# Engineering an antibody Fv against thioredoxin

The target is thioredoxin from Eubacteriales: MIEEIKNSEEFENEIKSNAIVFADFYATWCMPCKMMSGIIDEIAKEHQEVKFIKIDVDQNTELAIKYNVMSIPTMIIFKNGNTSKTFIGVTDKSEIIAEF

The starting Fv, numbered sequentially along each chain, is: VH: DVQLQESGPSLVKPSQTLSLTCSVTGDSIEYYFWSWIRKFPGNRLEYMGFVDYDGDTDYNPSLKSRISITRDTSKNQYYLDLNSVTTEDTATYYCANNALRYWGQGTLVTVSA VL: DIVLTQSPATLSVTPGNSVSLSCRASQSIGMDLHWYQQKSHESPRLLIKYASHSASGIPSRFSGSGSGTDFTLSINSVETEDFGMYFCQQGPTELPTFGGGTKLEIK

All structures and effects on binding are computed, and none has been tested by experiment.

## Mutant 1: Heavy Tyr53 to His

In CDR-H2, heavy Tyr53 rests against target Lys34 and Gly38 and hydrogen-bonds to the lysine's backbone. Assuming the binder acquires His here, the complex is predicted to be more stable.

Histidine keeps both lysine contacts and trades target Gly38 for a hydrogen bond to Ser37, while heavy Tyr32 gains packing against target Glu42. A smaller, polar ring may suit this helical surface. The mutant becomes the template, the design on which further replacements are made.

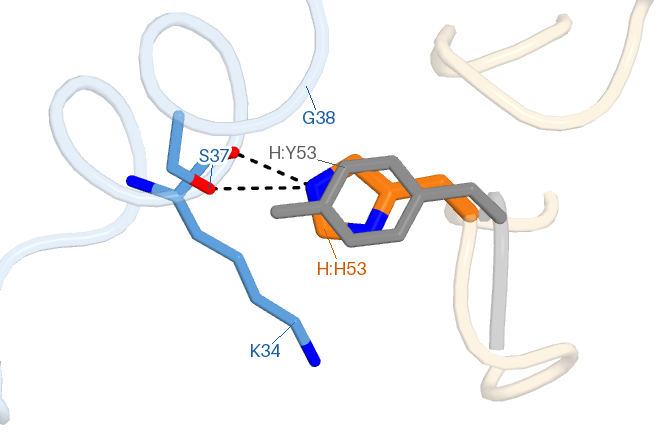
Heavy Tyr53 (gray) to His (orange), with target Lys34, Ser37 and Gly38 in blue. Each close-up shows one of several predicted models, with close polar atoms joined by dashes; the discussion ignores those that don't recur across predictions.

## Mutant 2: Heavy Tyr32 to Phe and Phe33 to Ile

In CDR-H1, heavy Tyr32 touches target Ile39 and Glu42, hydrogen-bonding to the latter, and heavy Phe33 covers target Met31, Lys34 and Met35. The prediction for the two replacements is a severe impairment.

No reliable bound arrangement emerges. Losing the tyrosine hydroxyl is a plausible cause, but the replacements cannot be judged separately. The template stands.

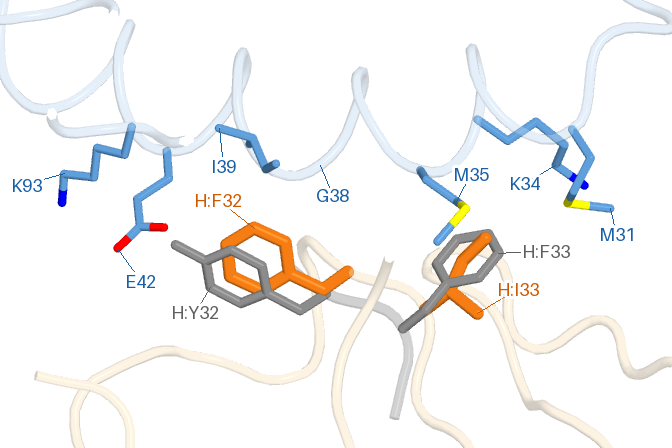
Heavy Tyr32 to Phe and Phe33 to Ile, with target Met31, Lys34, Met35, Ile39 and Glu42.

## Mutant 3: Heavy Tyr31 to Trp and Ala99 to Thr

Heavy Tyr31 in CDR-H1 lies against target Asp41 and Glu42 and hydrogen-bonds to Lys45; heavy Ala99 in CDR-H3 has no consistent partner. With these replacements, the binder's predicted hold tightens.

Tryptophan loses the hydrogen bond but packs against all three residues, and threonine reaches target Val90. Either may help by burying more surface. Both enter the template.

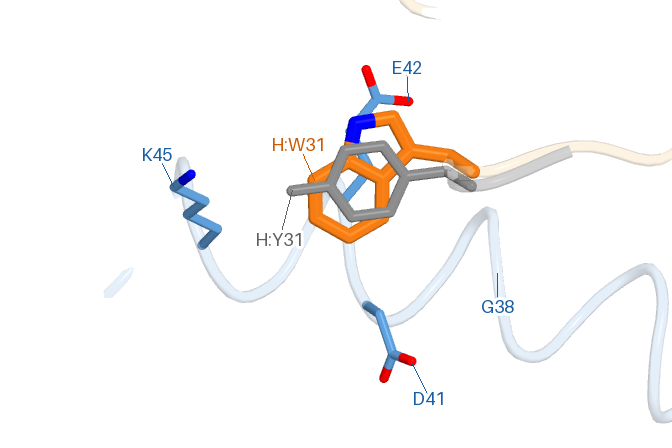
Heavy Tyr31 to Trp, with target Gly38, Asp41, Glu42 and Lys45.

## Mutant 4: Light Pro92 to Arg

Light Pro92 in CDR-L3 nestles against target Pro32 and Met35. Assuming the binder acquires Arg here, the complex is expected to be far less stable.

The binder can no longer be placed with confidence. A long, charged side chain probably fits this nonpolar patch poorly, and the loop may need proline's rigidity. Proline stays.

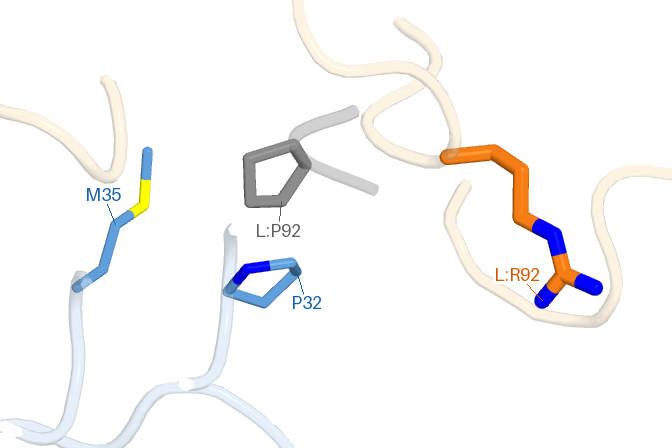
Light Pro92 to Arg, overlaid on the template's pose, with target Pro32 and Met35.

## Mutant 5: Heavy Asp27 to Leu and Phe33 to Val

In CDR-H1, heavy Asp27 sits near the like charge of target Glu42, while heavy Phe33 spans target Met31, Lys34 and Met35. The modeled effect on binding is a probable impairment.

Leucine finds no steady partner, and valine reaches only target Met35. Heavy Phe50, His53 and Asp54 gain packing, but His53 loses its hydrogen bond to the target backbone. These mixed changes single out neither replacement, and neither is kept.

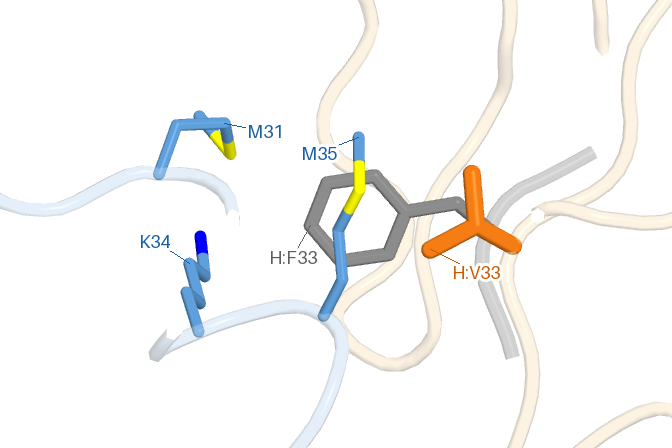
Heavy Phe33 to Val, with target Met31, Lys34 and Met35.

## Mutant 6: Heavy Asp54 to Val and Asp56 to Ala

In CDR-H2, heavy Asp54 forms a salt bridge with target Lys34, which heavy Asp56 only grazes. With both replaced, the predicted hold loosens greatly.

Neither new residue maintains a target contact, and heavy His53 loses its hydrogen bond to the lysine's backbone. Removing two carboxylates probably leaves the positive charge poorly compensated. The template is unchanged.

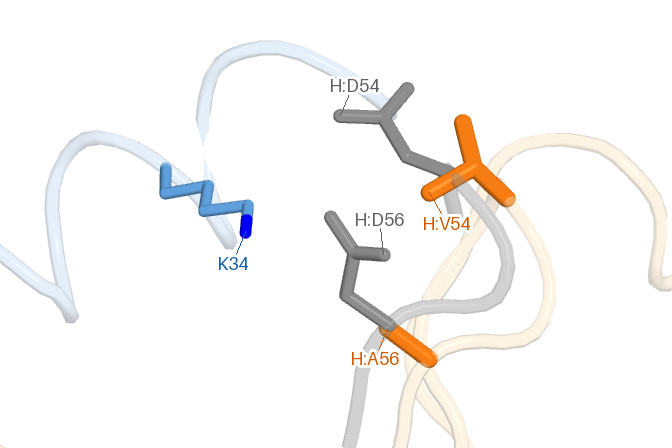
Heavy Asp54 to Val and Asp56 to Ala, with target Lys34.

## Mutant 7: Heavy Asp52 to Asn and Asp56 to Pro

Heavy Asp52 makes another CDR-H2 salt bridge to target Lys34, beside the marginal contact of heavy Asp56. Assuming the binder acquires both replacements, the complex is predicted to be much less stable.

Its geometry is too uncertain to assign contacts. Two negative charges again disappear, and proline may also distort the loop; either could explain the loss. Both aspartates remain in the template.

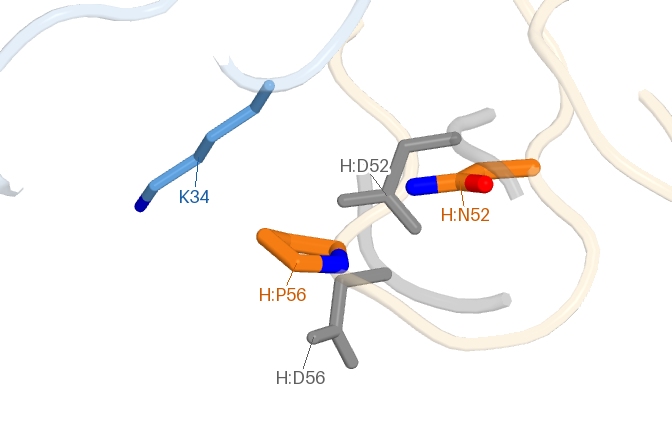
Heavy Asp52 to Asn and Asp56 to Pro, with target Lys34.

## Mutant 8: Heavy Phe50 to Met

Heavy Phe50 in CDR-H2 makes only glancing contact with target Met31. For Met at this position, the prediction is a probable impairment.

The new side chain does pack against target Met31, so the contacts do not explain the result. The aromatic ring may support the binder's own structure, and it is retained.

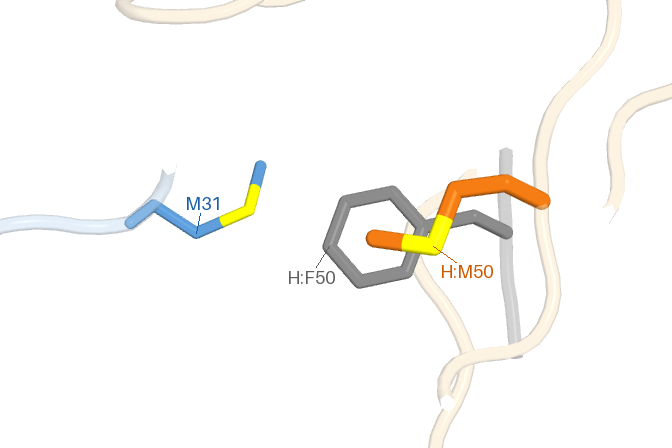
Heavy Phe50 to Met, with target Met31.

## Mutant 9: Light Thr93 to Met

Light Thr93 in CDR-L3 just brushes target Pro32. With Met in its place, the predicted hold is essentially unchanged.

Methionine packs more fully against that proline, but the cost of ordering a flexible side chain may cancel the gain. The template keeps threonine.

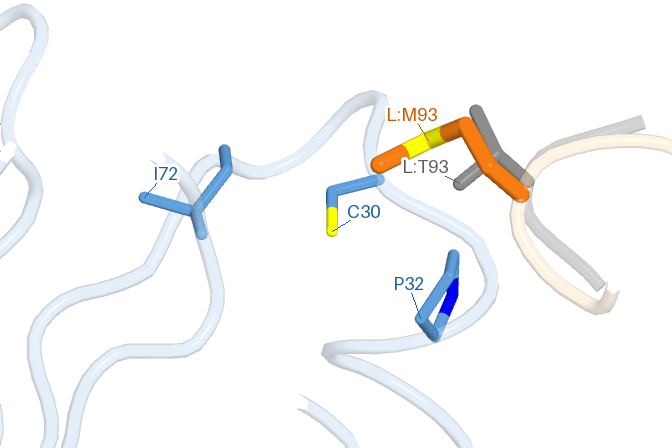
Light Thr93 to Met, with target Cys30, Pro32 and Ile72.

## Mutant 10: Light Pro92 to Leu

This replacement puts a nonpolar side chain where light Pro92 meets target Pro32 and Met35. Assuming the binder acquires it, the complex is expected to be far less stable.

No dependable binding geometry is found. Since leucine and arginine both fare badly, proline's compact shape or backbone constraint probably matters more than hydrophobicity alone. Proline again stays.

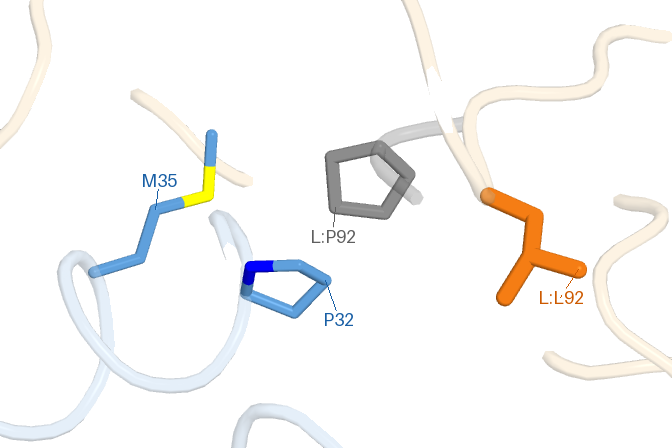
Light Pro92 to Leu, overlaid on the template's pose, with target Pro32 and Met35.

## Mutant 11: Heavy Phe33 to Thr and Asn98 to Thr

Heavy Phe33 contacts target Met31, Lys34 and Met35, while heavy Asn98 in CDR-H3 scarcely reaches target Met35, Ile39 and Val90. With threonine at both positions, the predicted hold tightens greatly.

Heavy Thr33 touches only target Met35, now joined by heavy Phe50, and heavy Thr98 packs against target Ile39. Heavy Trp31 gains a backbone-to-backbone hydrogen bond with that isoleucine. Against this, heavy His53 loses its backbone bond to target Lys34, and heavy Asp27 nears the like charge of target Glu46.

The loops may settle better against the helix. Valine at heavy 33 makes the same contact in an unfavorable pair, so shrinking this residue seems an insufficient explanation. Neither threonine can be credited alone, and both enter the template.

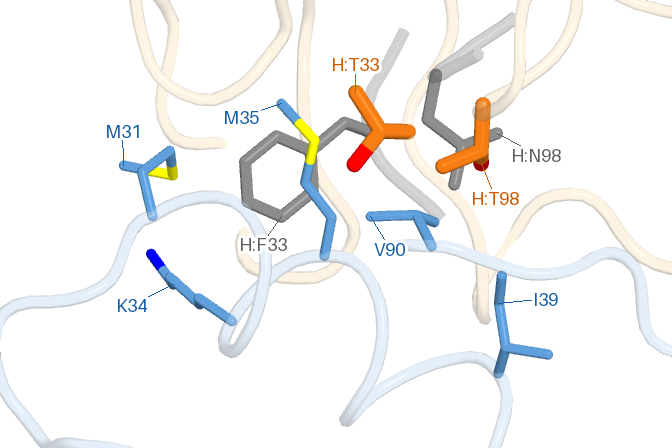
Heavy Phe33 to Thr and Asn98 to Thr, with target Met31, Lys34, Met35, Ile39 and Val90.

## Mutant 12: Heavy Asn97 to Asp

Heavy Asn97 in CDR-H3 hydrogen-bonds to target Asp92. Assuming the binder acquires Asp here, the complex is predicted to be less stable.

Two negative charges now face each other, and heavy Thr99 loses its packing against target Thr91 and Asp92. Repulsion probably outweighs a hydrogen bond gained between heavy His53 and target Ser37. Asparagine is retained.

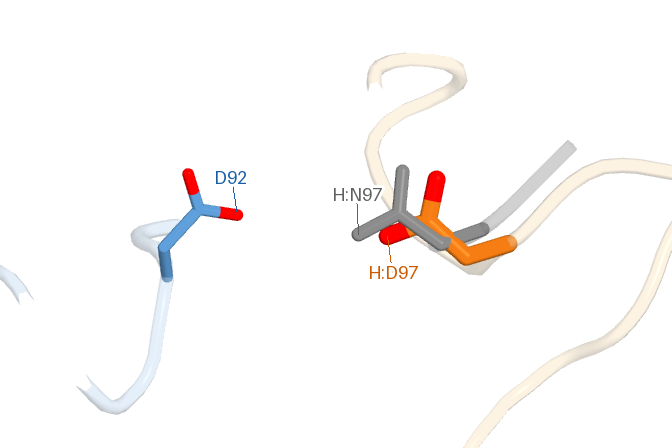
Heavy Asn97 to Asp, with target Asp92.

## Mutant 13: Heavy Trp31 to Tyr

Heavy Trp31 lies across target Asp41, Glu42 and Lys45 and shares a backbone hydrogen bond with Ile39. The computed effect of restoring tyrosine is a probable impairment.

Tyrosine keeps the backbone bond and adds a hydrogen bond to target Lys45, but no longer covers Asp41. This single replacement suggests that broad packing is worth more here than the extra polar contact. Tryptophan stays.

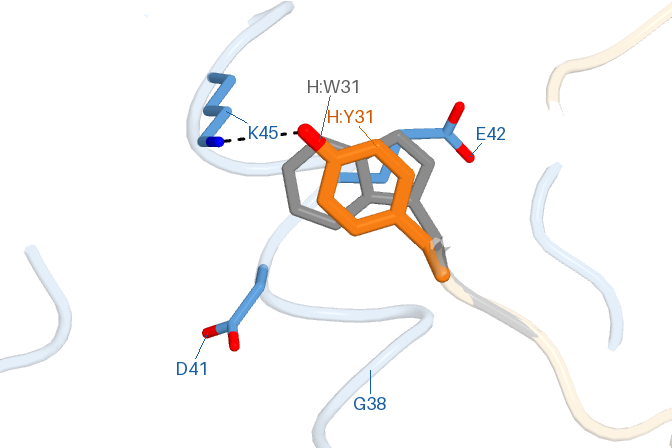
Heavy Trp31 to Tyr, with target Gly38, Asp41, Glu42 and Lys45.

## Mutant 14: Heavy Asp54 to Ser

Heavy Asp54 both packs against target Lys34 and forms a salt bridge with it. With Ser here, the predicted hold is about the same.

Serine hardly reaches the lysine. Heavy His53 exchanges its packing there for hydrogen bonds to the lysine's backbone and target Ser37. These bonds, with heavy Asp52 and Asp56 still present, may compensate in a way that mutant 6 cannot. The template keeps aspartate.

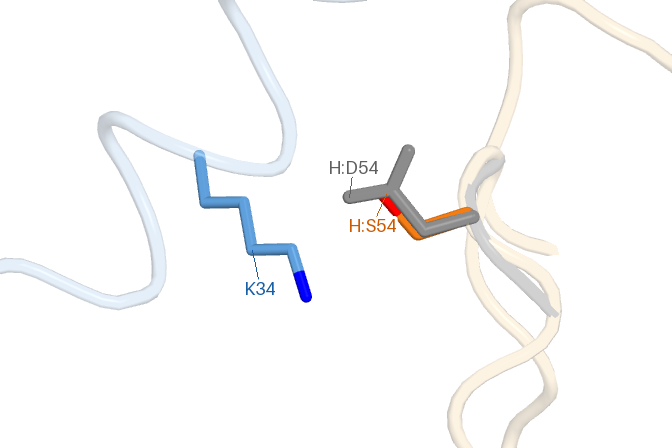
Heavy Asp54 to Ser, with target Lys34.

## Mutant 15: Heavy Asp27 to Tyr and light Tyr50 to Leu

Heavy Asp27 lies near target Glu42 and Glu46 but also forms a salt bridge with Lys93. Light Tyr50 in CDR-L2 rests on target Gly89 and hydrogen-bonds to the Val90 backbone. With both replaced, the predicted hold loosens.

Heavy Tyr27 has no lasting contact, light Leu50 touches target Ile88 instead, and heavy Thr98 loses its packing against target Ile39. The lost interactions probably outweigh any relief of repulsion, though each replacement's share is unknown. Neither is kept.

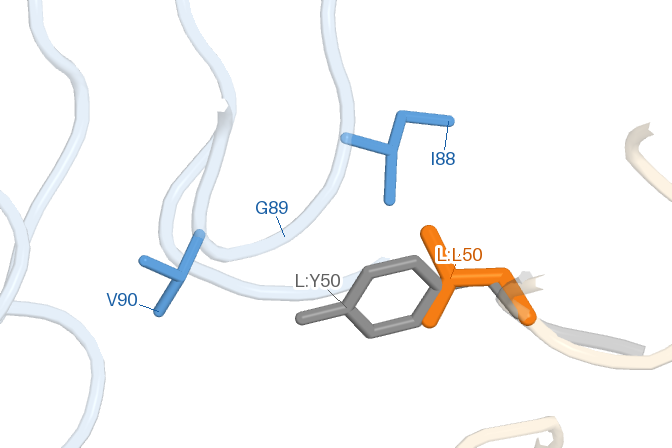
Light Tyr50 to Leu, with target Ile88, Gly89 and Val90.

## What this thioredoxin wants from a binder

Mutant 11 is the best design overall and is predicted to bind far better than the starting Fv. It carries heavy Tyr31 to Trp, Phe33 to Thr, Tyr53 to His, Asn98 to Thr and Ala99 to Thr, with the light chain unchanged.

Its sequence is: VH: DVQLQESGPSLVKPSQTLSLTCSVTGDSIEWYTWSWIRKFPGNRLEYMGFVDHDGDTDYNPSLKSRISITRDTSKNQYYLDLNSVTTEDTATYYCANTTLRYWGQGTLVTVSA VL: DIVLTQSPATLSVTPGNSVSLSCRASQSIGMDLHWYQQKSHESPRLLIKYASHSASGIPSRFSGSGSGTDFTLSINSVETEDFGMYFCQQGPTELPTFGGGTKLEIK

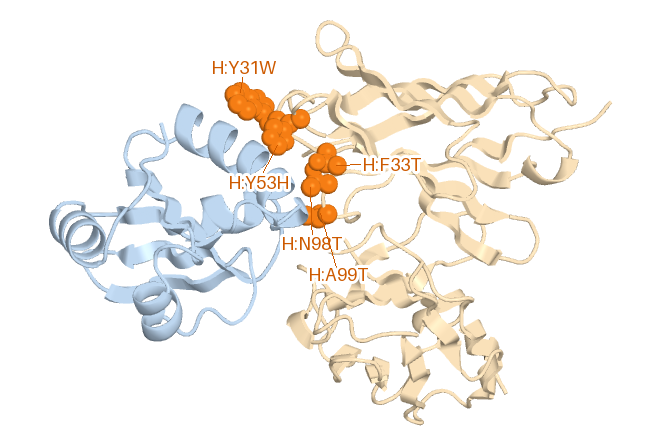
The final complex, with the target pale blue, the binder pale orange and the replaced side chains as orange spheres.

Along the target's helical face, the predictions favor a broad aromatic ring at heavy 31, histidine at heavy 53, phenylalanine at heavy 50 and proline at light 92. They favor threonines at heavy 33 and 98 as a pair, facing target Met35 and Ile39, and probably a tyrosine at heavy 32 to bond with target Glu42. Target Lys34 is best met by the acidic cluster of heavy Asp52, Asp54 and Asp56, although serine is tolerated at 54.

From target Gly89 to Glu95, the favored design offers hydrogen bonds through heavy Asn97, heavy Thr99 and light Tyr50. Heavy Arg101 and light Lys49 supply positive charges for target Asp92 and Glu95, respectively.

The predictions argue against replacing light Pro92, stripping two acids from around target Lys34, or placing a negative charge beside target Asp92. They also caution against adding a flexible side chain merely to gain a contact.